Designing a minibinder for a STAS/SEC14 domain protein

The target is a STAS/SEC14 domain-containing protein from a Cyclobacteriaceae bacterium. Its sequence, possibly a single domain, is: MIIYKDKISTIEYDHVSQNITYSERGIANKELLLSQLRSVMEFSKTQTISSVIADFRNMRGSFKSIFDFLNEIYYPTLKSRGLICNAIVVSDDIINNHLANLLLEDLKKQGIDAATFGNTRAATKWVHTCKEVAQNKKIFTTN

The binder has 66 residues and two helices, and starts as: MKELSEEKKEFLKEYLDVMIEVFKSQLKKSKGKPSKKDEKEGIQLFIKLYKNMVKEVKEEDEDEEQ

Folding the sequences together gives this model.
Amino acid sequence: MIIYKDKISTIEYDHVSQNITYSERGIANKELLLSQLRSVMEFSKTQTISSVIADFRNMRGSFKSIFDFLNEIYYPTLKSRGLICNAIVVSDDIINNHLANLLLEDLKKQGIDAATFGNTRAATKWVHTCKEVAQNKKIFTTN
Amino acid sequence: MKELSEEKKEFLKEYLDVMIEVFKSQLKKSKGKPSKKDEKEGIQLFIKLYKNMVKEVKEEDEDEEQ
Repeated sequence: MIIYKDKISTIEYDHVSQNITYSERGIANKELLLSQLRSVMEFSKTQTISSVIADFRNMRGSFKSIFDFLNEIYYPTLKSRGLICNAIVVSDDIINNHLANLLLEDLKKQGIDAATFGNTRAATKWVHTCKEVAQNKKIFTTN
Repeated sequence: MKELSEEKKEFLKEYLDVMIEVFKSQLKKSKGKPSKKDEKEGIQLFIKLYKNMVKEVKEEDEDEEQ
């Protein structure tokens, strides 16, 4: 189900897996990127989001300008509402890889499991495994 | 002849700053021992990437005018 779309992104929610996928394209734009994040935050008020796949393979330029919002508002909000796993899909672009690595470190500092991948198929498999491990830990610790 | 918007100028400045971060990070990994040839090749690659981004931003403006 598409929950948001603009000229540089399509955002889909799968209610079975409780996963949000960002399919980014074109040239990064601060205002549009912030609108995307706010739309997902609003959606998370009524629907559980346990995983995110952010696909940056077709995005060009820099999105570092949204990092403060990501780290101070977006990630803490989604984590408080059930986010467990965040996969980042990147191409060989040196700028995107650099920015993705910075995001990985930030996500890990906030206790969100994160990893990078070259394609969405690998990211999807990892997200399912990552959530299964977290569910087993949760069962184990409540005993 | 059309001058870029302030938003696109700010975008290009940010892109350049990130490219500088990447270049500095690569120098740290080499522990300050890249050859002068490697430094020149790295700088030329970064100049090419920046020029390509400027071209893409200008093409985006042209598409939006249609």

The site includes target loop residues K7, I27 to N29 and R60 to F63, and helical residues K64, S65, I94, I95, H98, L99 and L102. All structures and outcomes here are computed, not measured. Mutations are always in the binder, and each mutant is built from and compared with the best design so far.

With F to V at position 11 and Y to K at 15, does the binder hold on any differently? F11 rests on target I27, A28 and G61, and Y15 on target G61 and I95. Yes, its predicted hold is far weaker. No reliable pose emerges, perhaps because both rings are lost.

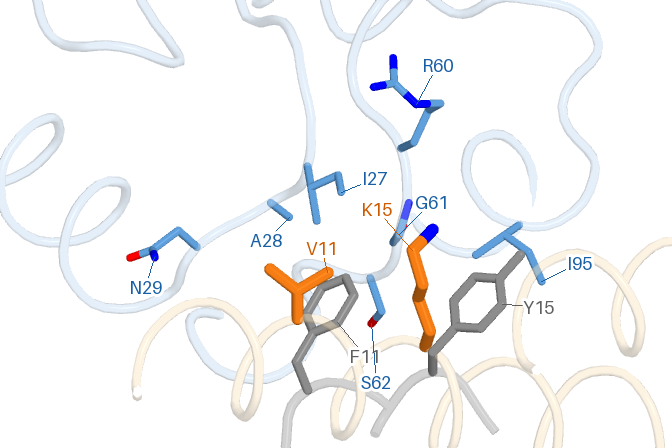
F to V at position 11 and Y to K at 15, overlaid on the earlier pose near target I27, G61 and I95, with old side chains gray, new ones orange and target residues blue. The close-ups each come from a single predicted structure, whose polar contacts are dashed; the text goes by what most predictions agree on, which may be fewer bonds.

Do F to Q at position 11 and M to F at 53 impair binding? F11 lies against target I27, A28 and G61, and M53 against target R60 and G61. No, predicted binding improves, and both are kept. Q11 hydrogen-bonds to the target's A28 backbone, while F53 covers target I27, R60 and G61. The amide may satisfy an exposed backbone group as the ring supplies packing, but their effects are not separated.

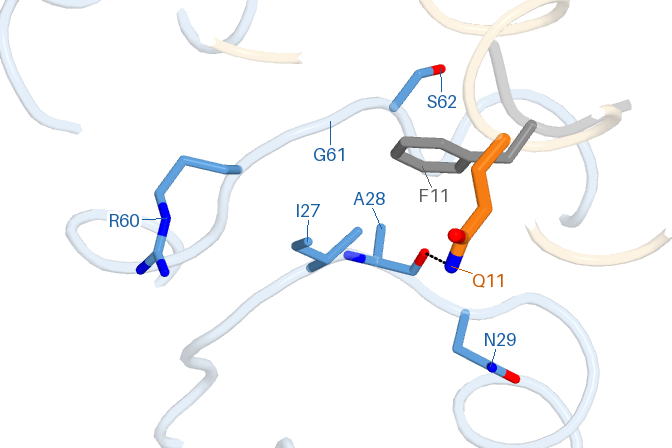
F to Q at position 11, beside target I27, A28 and G61.

Are K to Y at position 8 and P to M at 34 an improvement? K8 sits near the like-charged target K7, while P34, in the binder's loop, has no steady contact. Yes, the prediction improves, and both carry forward. Y8 lies on target I27, M34 stays clear, and Q11 gains packing with target G61 and S62 and a hydrogen bond to the latter's backbone. Trading repulsion for packing plausibly helps.

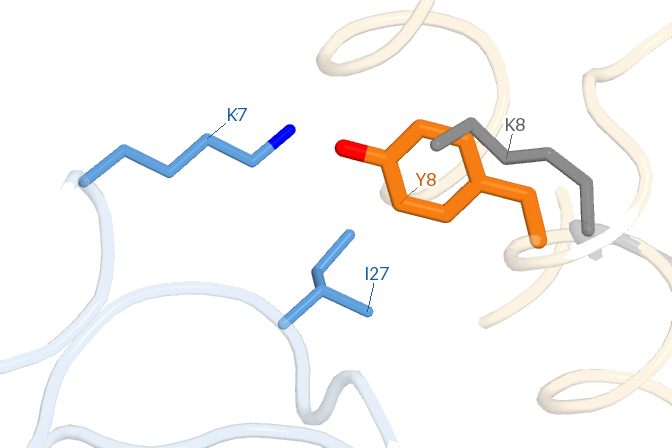
K to Y at position 8, beside target K7 and I27.

Does the hold change with Y to V at position 8, M to F at 19, E to H at 21 and F to I at 53? The old residues meet, respectively, target I27; I95; K64 and H98; and R60 and G61. Yes, the modelled hold is much poorer. Without a dependable pose, reduced packing and loss of E21's salt bridge to target K64 are only possible causes.

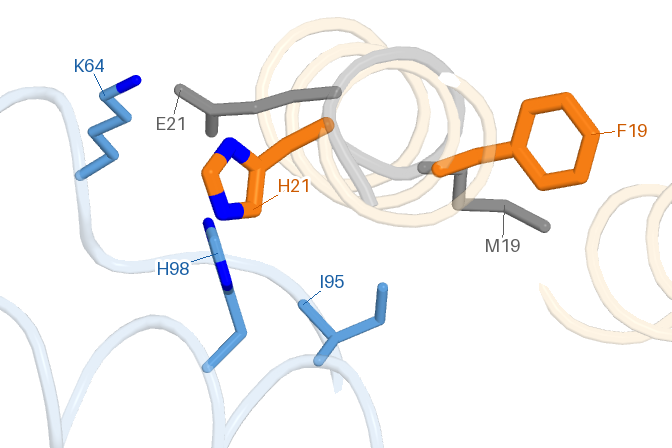
E to H at position 21 and M to F at 19, overlaid on the earlier pose near target K64, I95 and H98.

Do Q to F at position 11 and F to Y at 53 impair binding? Q11 bonds to the target backbone at A28 and S62, and F53 rests on target R60 and G61. Yes, predicted binding is badly impaired. F11 contacts target I27 and N29, Y53 retains target R60 and G61, and Y8 leaves target I27. The lost backbone bonds may matter, though the added hydroxyl could too.

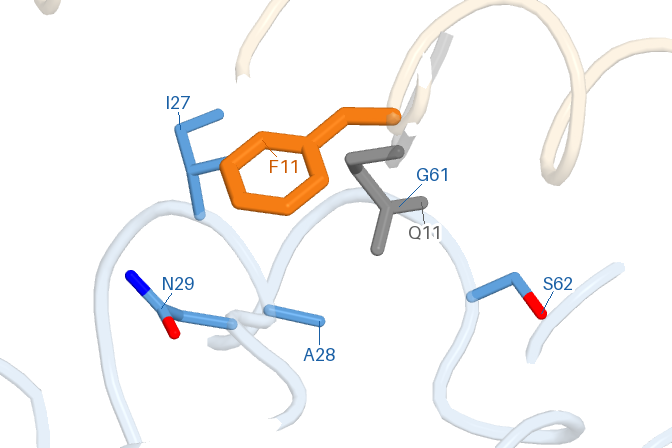
Q to F at position 11, beside target I27, A28, N29 and S62.

Is a mutant with E to S at position 7, Q to N at 11, M to K at 19 and V to N at 22 an improvement? E7 grazes target N29 and E31, Q11 bonds to target backbone, M19 meets target I95, and V22 meets target I94, I95 and H98. No, it is a large predicted regression, with no trustworthy pose. Polar groups probably suit the target's isoleucines poorly, and asparagine may fall short of the backbone.

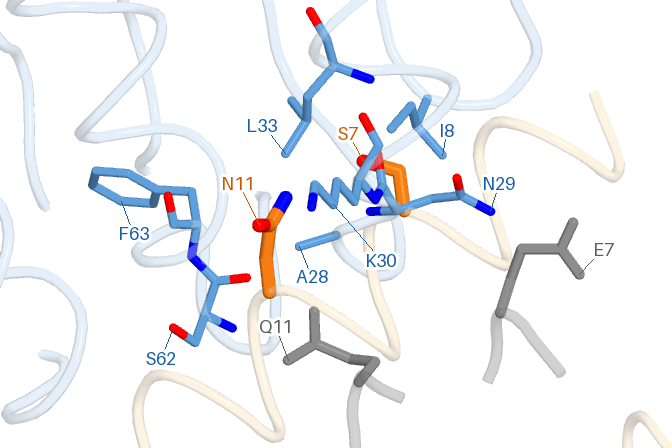
Q to N at position 11 and E to S at 7, overlaid on the earlier pose near target A28, N29 and S62.

Do E to F at position 7 and M to I at 19 alter the hold? E7 brushes target N29 and E31, and M19 leans on target I95. Yes, the computed hold weakens. F7 meets target N29, and I19 and binder L49 meet target I95, but Q11 loses packing with target G61 and S62, as does V18 with target K64. The new shapes may shift the first helix.

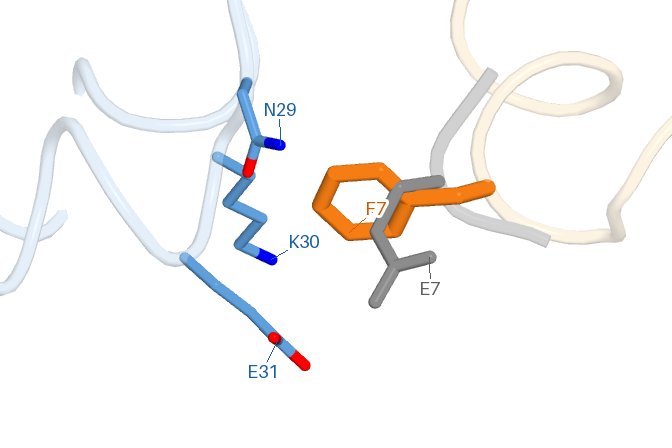
E to F at position 7, beside target N29, K30 and E31.

Do K to A at position 40 and K to N at 48 impair binding? Neither lysine, both in the second helix, steadily touches the target. No, predicted binding is about the same, and the mutant is not kept. The replacements also lack steady contacts, which likely explains it.

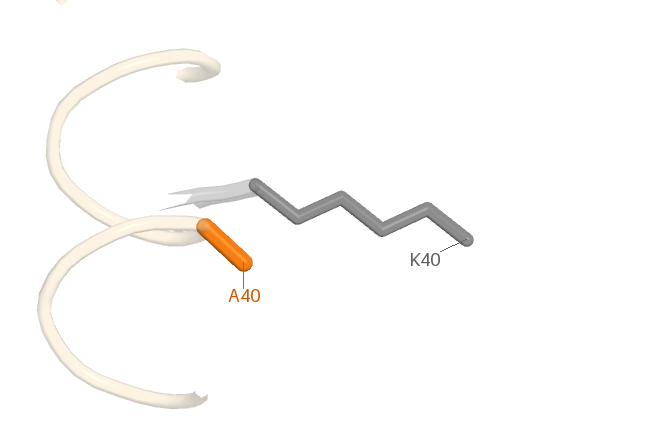
K to A at position 40, with no target residue near enough to draw.

Are E to N at position 7 and E to K at 14 an improvement? E7 skims target N29 and E31, while E14 hydrogen-bonds to target S62 and S65 and the target backbone at K64 and S65. No, the prediction is far worse, and the pose is uncertain. Lysine cannot accept hydrogen bonds as a carboxylate does, so that network probably breaks.

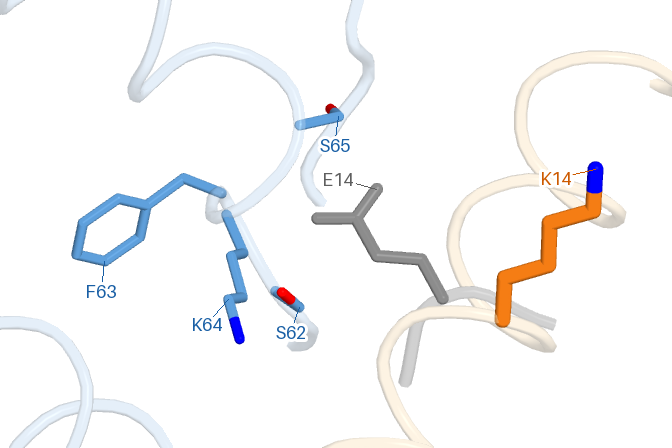
E to K at position 14, overlaid on the earlier pose near target S62, K64 and S65.

Does the hold differ with Q to L at position 11, Y to F at 15, E to L at 21 and E to D at 60? The old residues contact, respectively, target A28, G61 and S62; G61 and I95; K64 and H98; and I27. Yes, the predicted hold drops sharply. No pose is convincing, but leucines cannot supply the polar bonds of Q11 and E21, a likely cost.

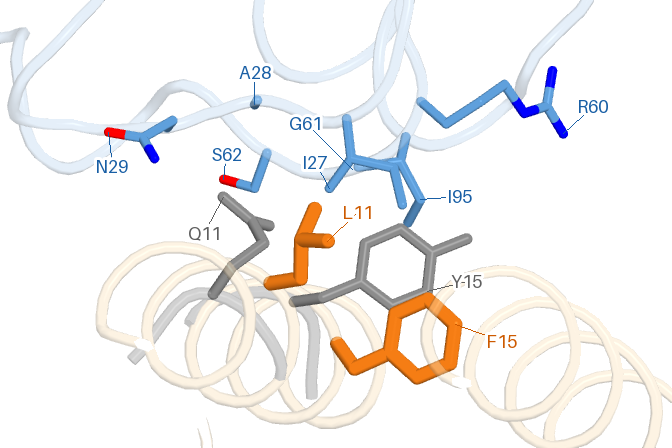
Q to L at position 11 and Y to F at 15, overlaid on the earlier pose near target A28, S62 and I95.

Do V to L at position 18, V to W at 22, F to L at 53 and E to W at 64 impair binding? V18 touches target K64, I95 and L99, V22 target I94, I95 and H98, and F53 target R60 and G61, while E64 pairs with target K7. Yes, modelled binding is impaired. L18 trades target K64 for H98, W22 loses target I95, L53 keeps its partners, and W64 has no steady contact. Y8 also leaves target I27, and E21 loses its bond to target H98. Crowding and the missing salt bridge may both contribute.

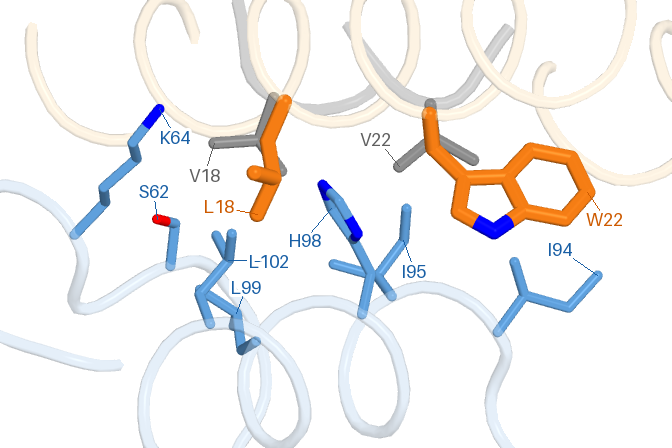
V to L at position 18 and V to W at 22, beside target I94, I95, H98 and L99.

Are E to A at position 7, L to V at 27, E to T at 60 and E to A at 62 an improvement? E7 grazes target N29 and E31, E60 rests on target I27, and the others lack steady contacts. Yes, predicted binding improves, and all four are kept. A7 still grazes target N29 and T60 retains target I27, so the contacts do not explain the gain.

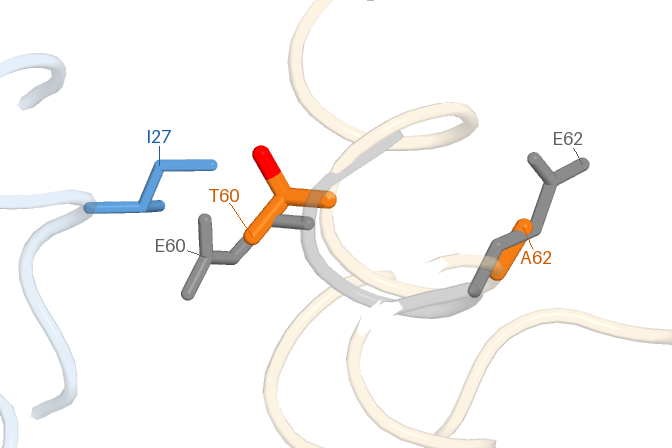
E to T at position 60 and E to A at 62, with target I27.

With Q to M at position 11 and M to R at 19, does the binder hold on differently? Q11 bonds to the target's A28 and S62 backbone, and M19 covers target I95. Yes, its expected hold is far weaker, with no credible pose. Lost hydrogen bonds and a charge against a nonpolar surface are plausible reasons.

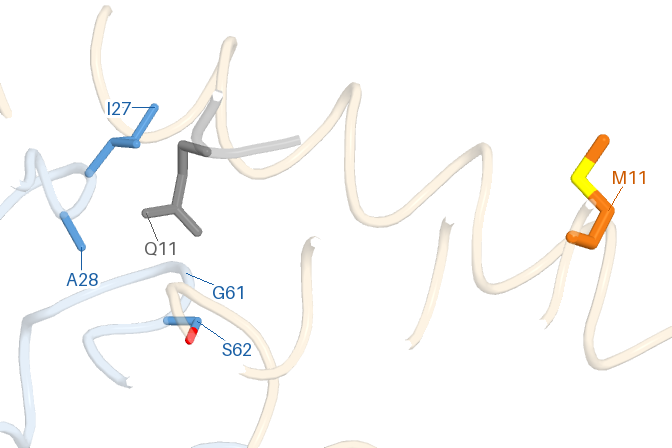
Q to M at position 11, overlaid on the earlier pose near target A28, G61 and S62.

Do V to A at position 22, Q to E at 26, F to W at 53 and E to A at 56 impair binding? V22 meets target I94, I95 and H98, Q26 brushes target I94, F53 covers target I27, R60 and G61, and E56 forms a salt bridge with target R60. Yes, predicted binding suffers greatly. The pose is unreliable, but altered packing and the lost charge pair could be responsible.

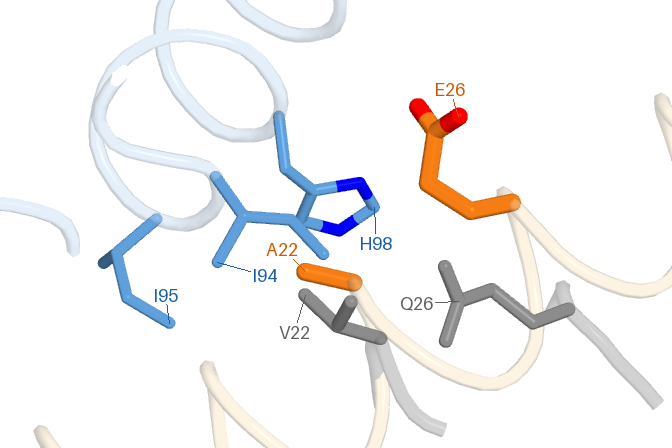
V to A at position 22 and Q to E at 26, beside target I94, I95 and H98.

Are M to L at position 19 and D to Q at 61 an improvement? M19 lies on target I95, and D61 has no steady contact. Yes, the prediction improves, and both carry forward. L19 keeps target I95, V22 loses it, and Q61 stays clear. Leucine's shape may fit better, though the contacts do not show why.

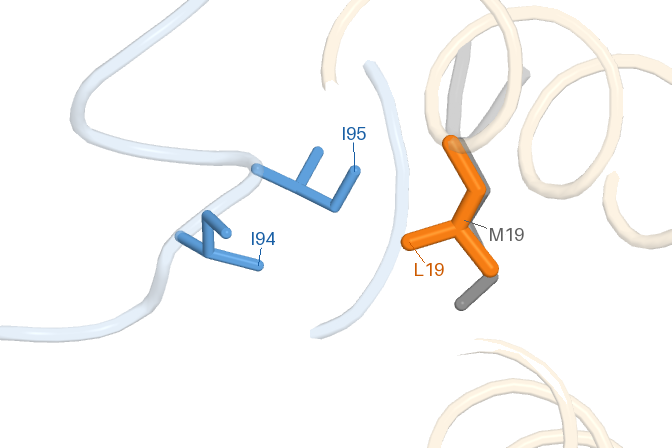
M to L at position 19, beside target I94 and I95.

Do K to G at position 31 and L to I at 49 change the hold? K31, in the binder's loop, lacks steady contacts, and L49 only skims target I94. Not really: the predicted hold is about the same, and neither is kept. Neither replacement steadily contacts the target, suggesting that both positions are peripheral.

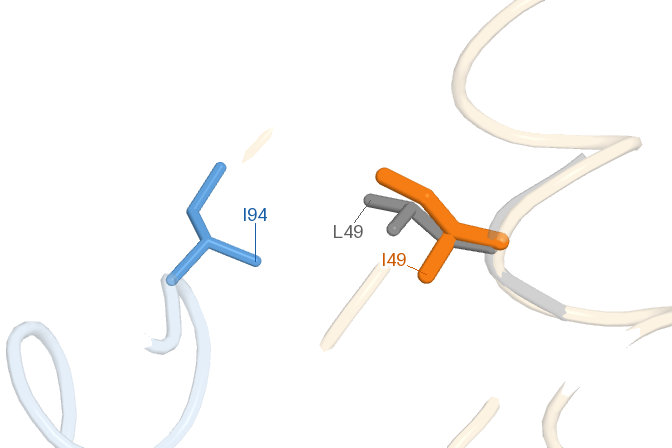
L to I at position 49, with target I94.

The best design overall carries A7, Y8, Q11, L19, V27, M34, F53, T60, Q61 and A62, and is predicted to bind far better than the start, with a confidently modelled interface. Its sequence is: MKELSEAYKEQLKEYLDVLIEVFKSQVKKSKGKMSKKDEKEGIQLFIKLYKNFVKEVKETQADEEQ

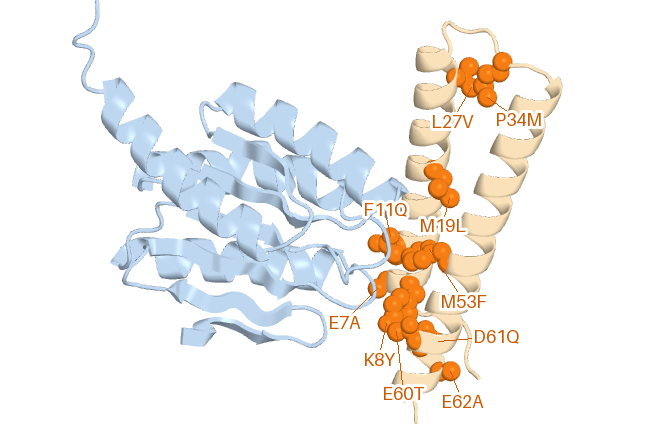
The final complex, with the target pale blue, the binder pale orange and side chains that differ from the start as orange spheres.

The predictions favor a first helix that hydrogen-bonds to the target's backbone through glutamine at 11 and glutamate at 14, then covers target I94, I95, H98 and L99 with Y15, V18, L19 and V22. They favor tyrosine at 8 against target I27 and phenylalanine at 53 across target I27, R60 and G61. Glutamates at 21, 56 and 64 pair with target K64, R60 and K7, respectively.

They disfavor positive charge at 14, 15 or 19, replacing Q11 or F53, changing the size or polarity of V22, and removing the salt bridges. Because every mutant combines mutations, these preferences for individual positions remain inferences.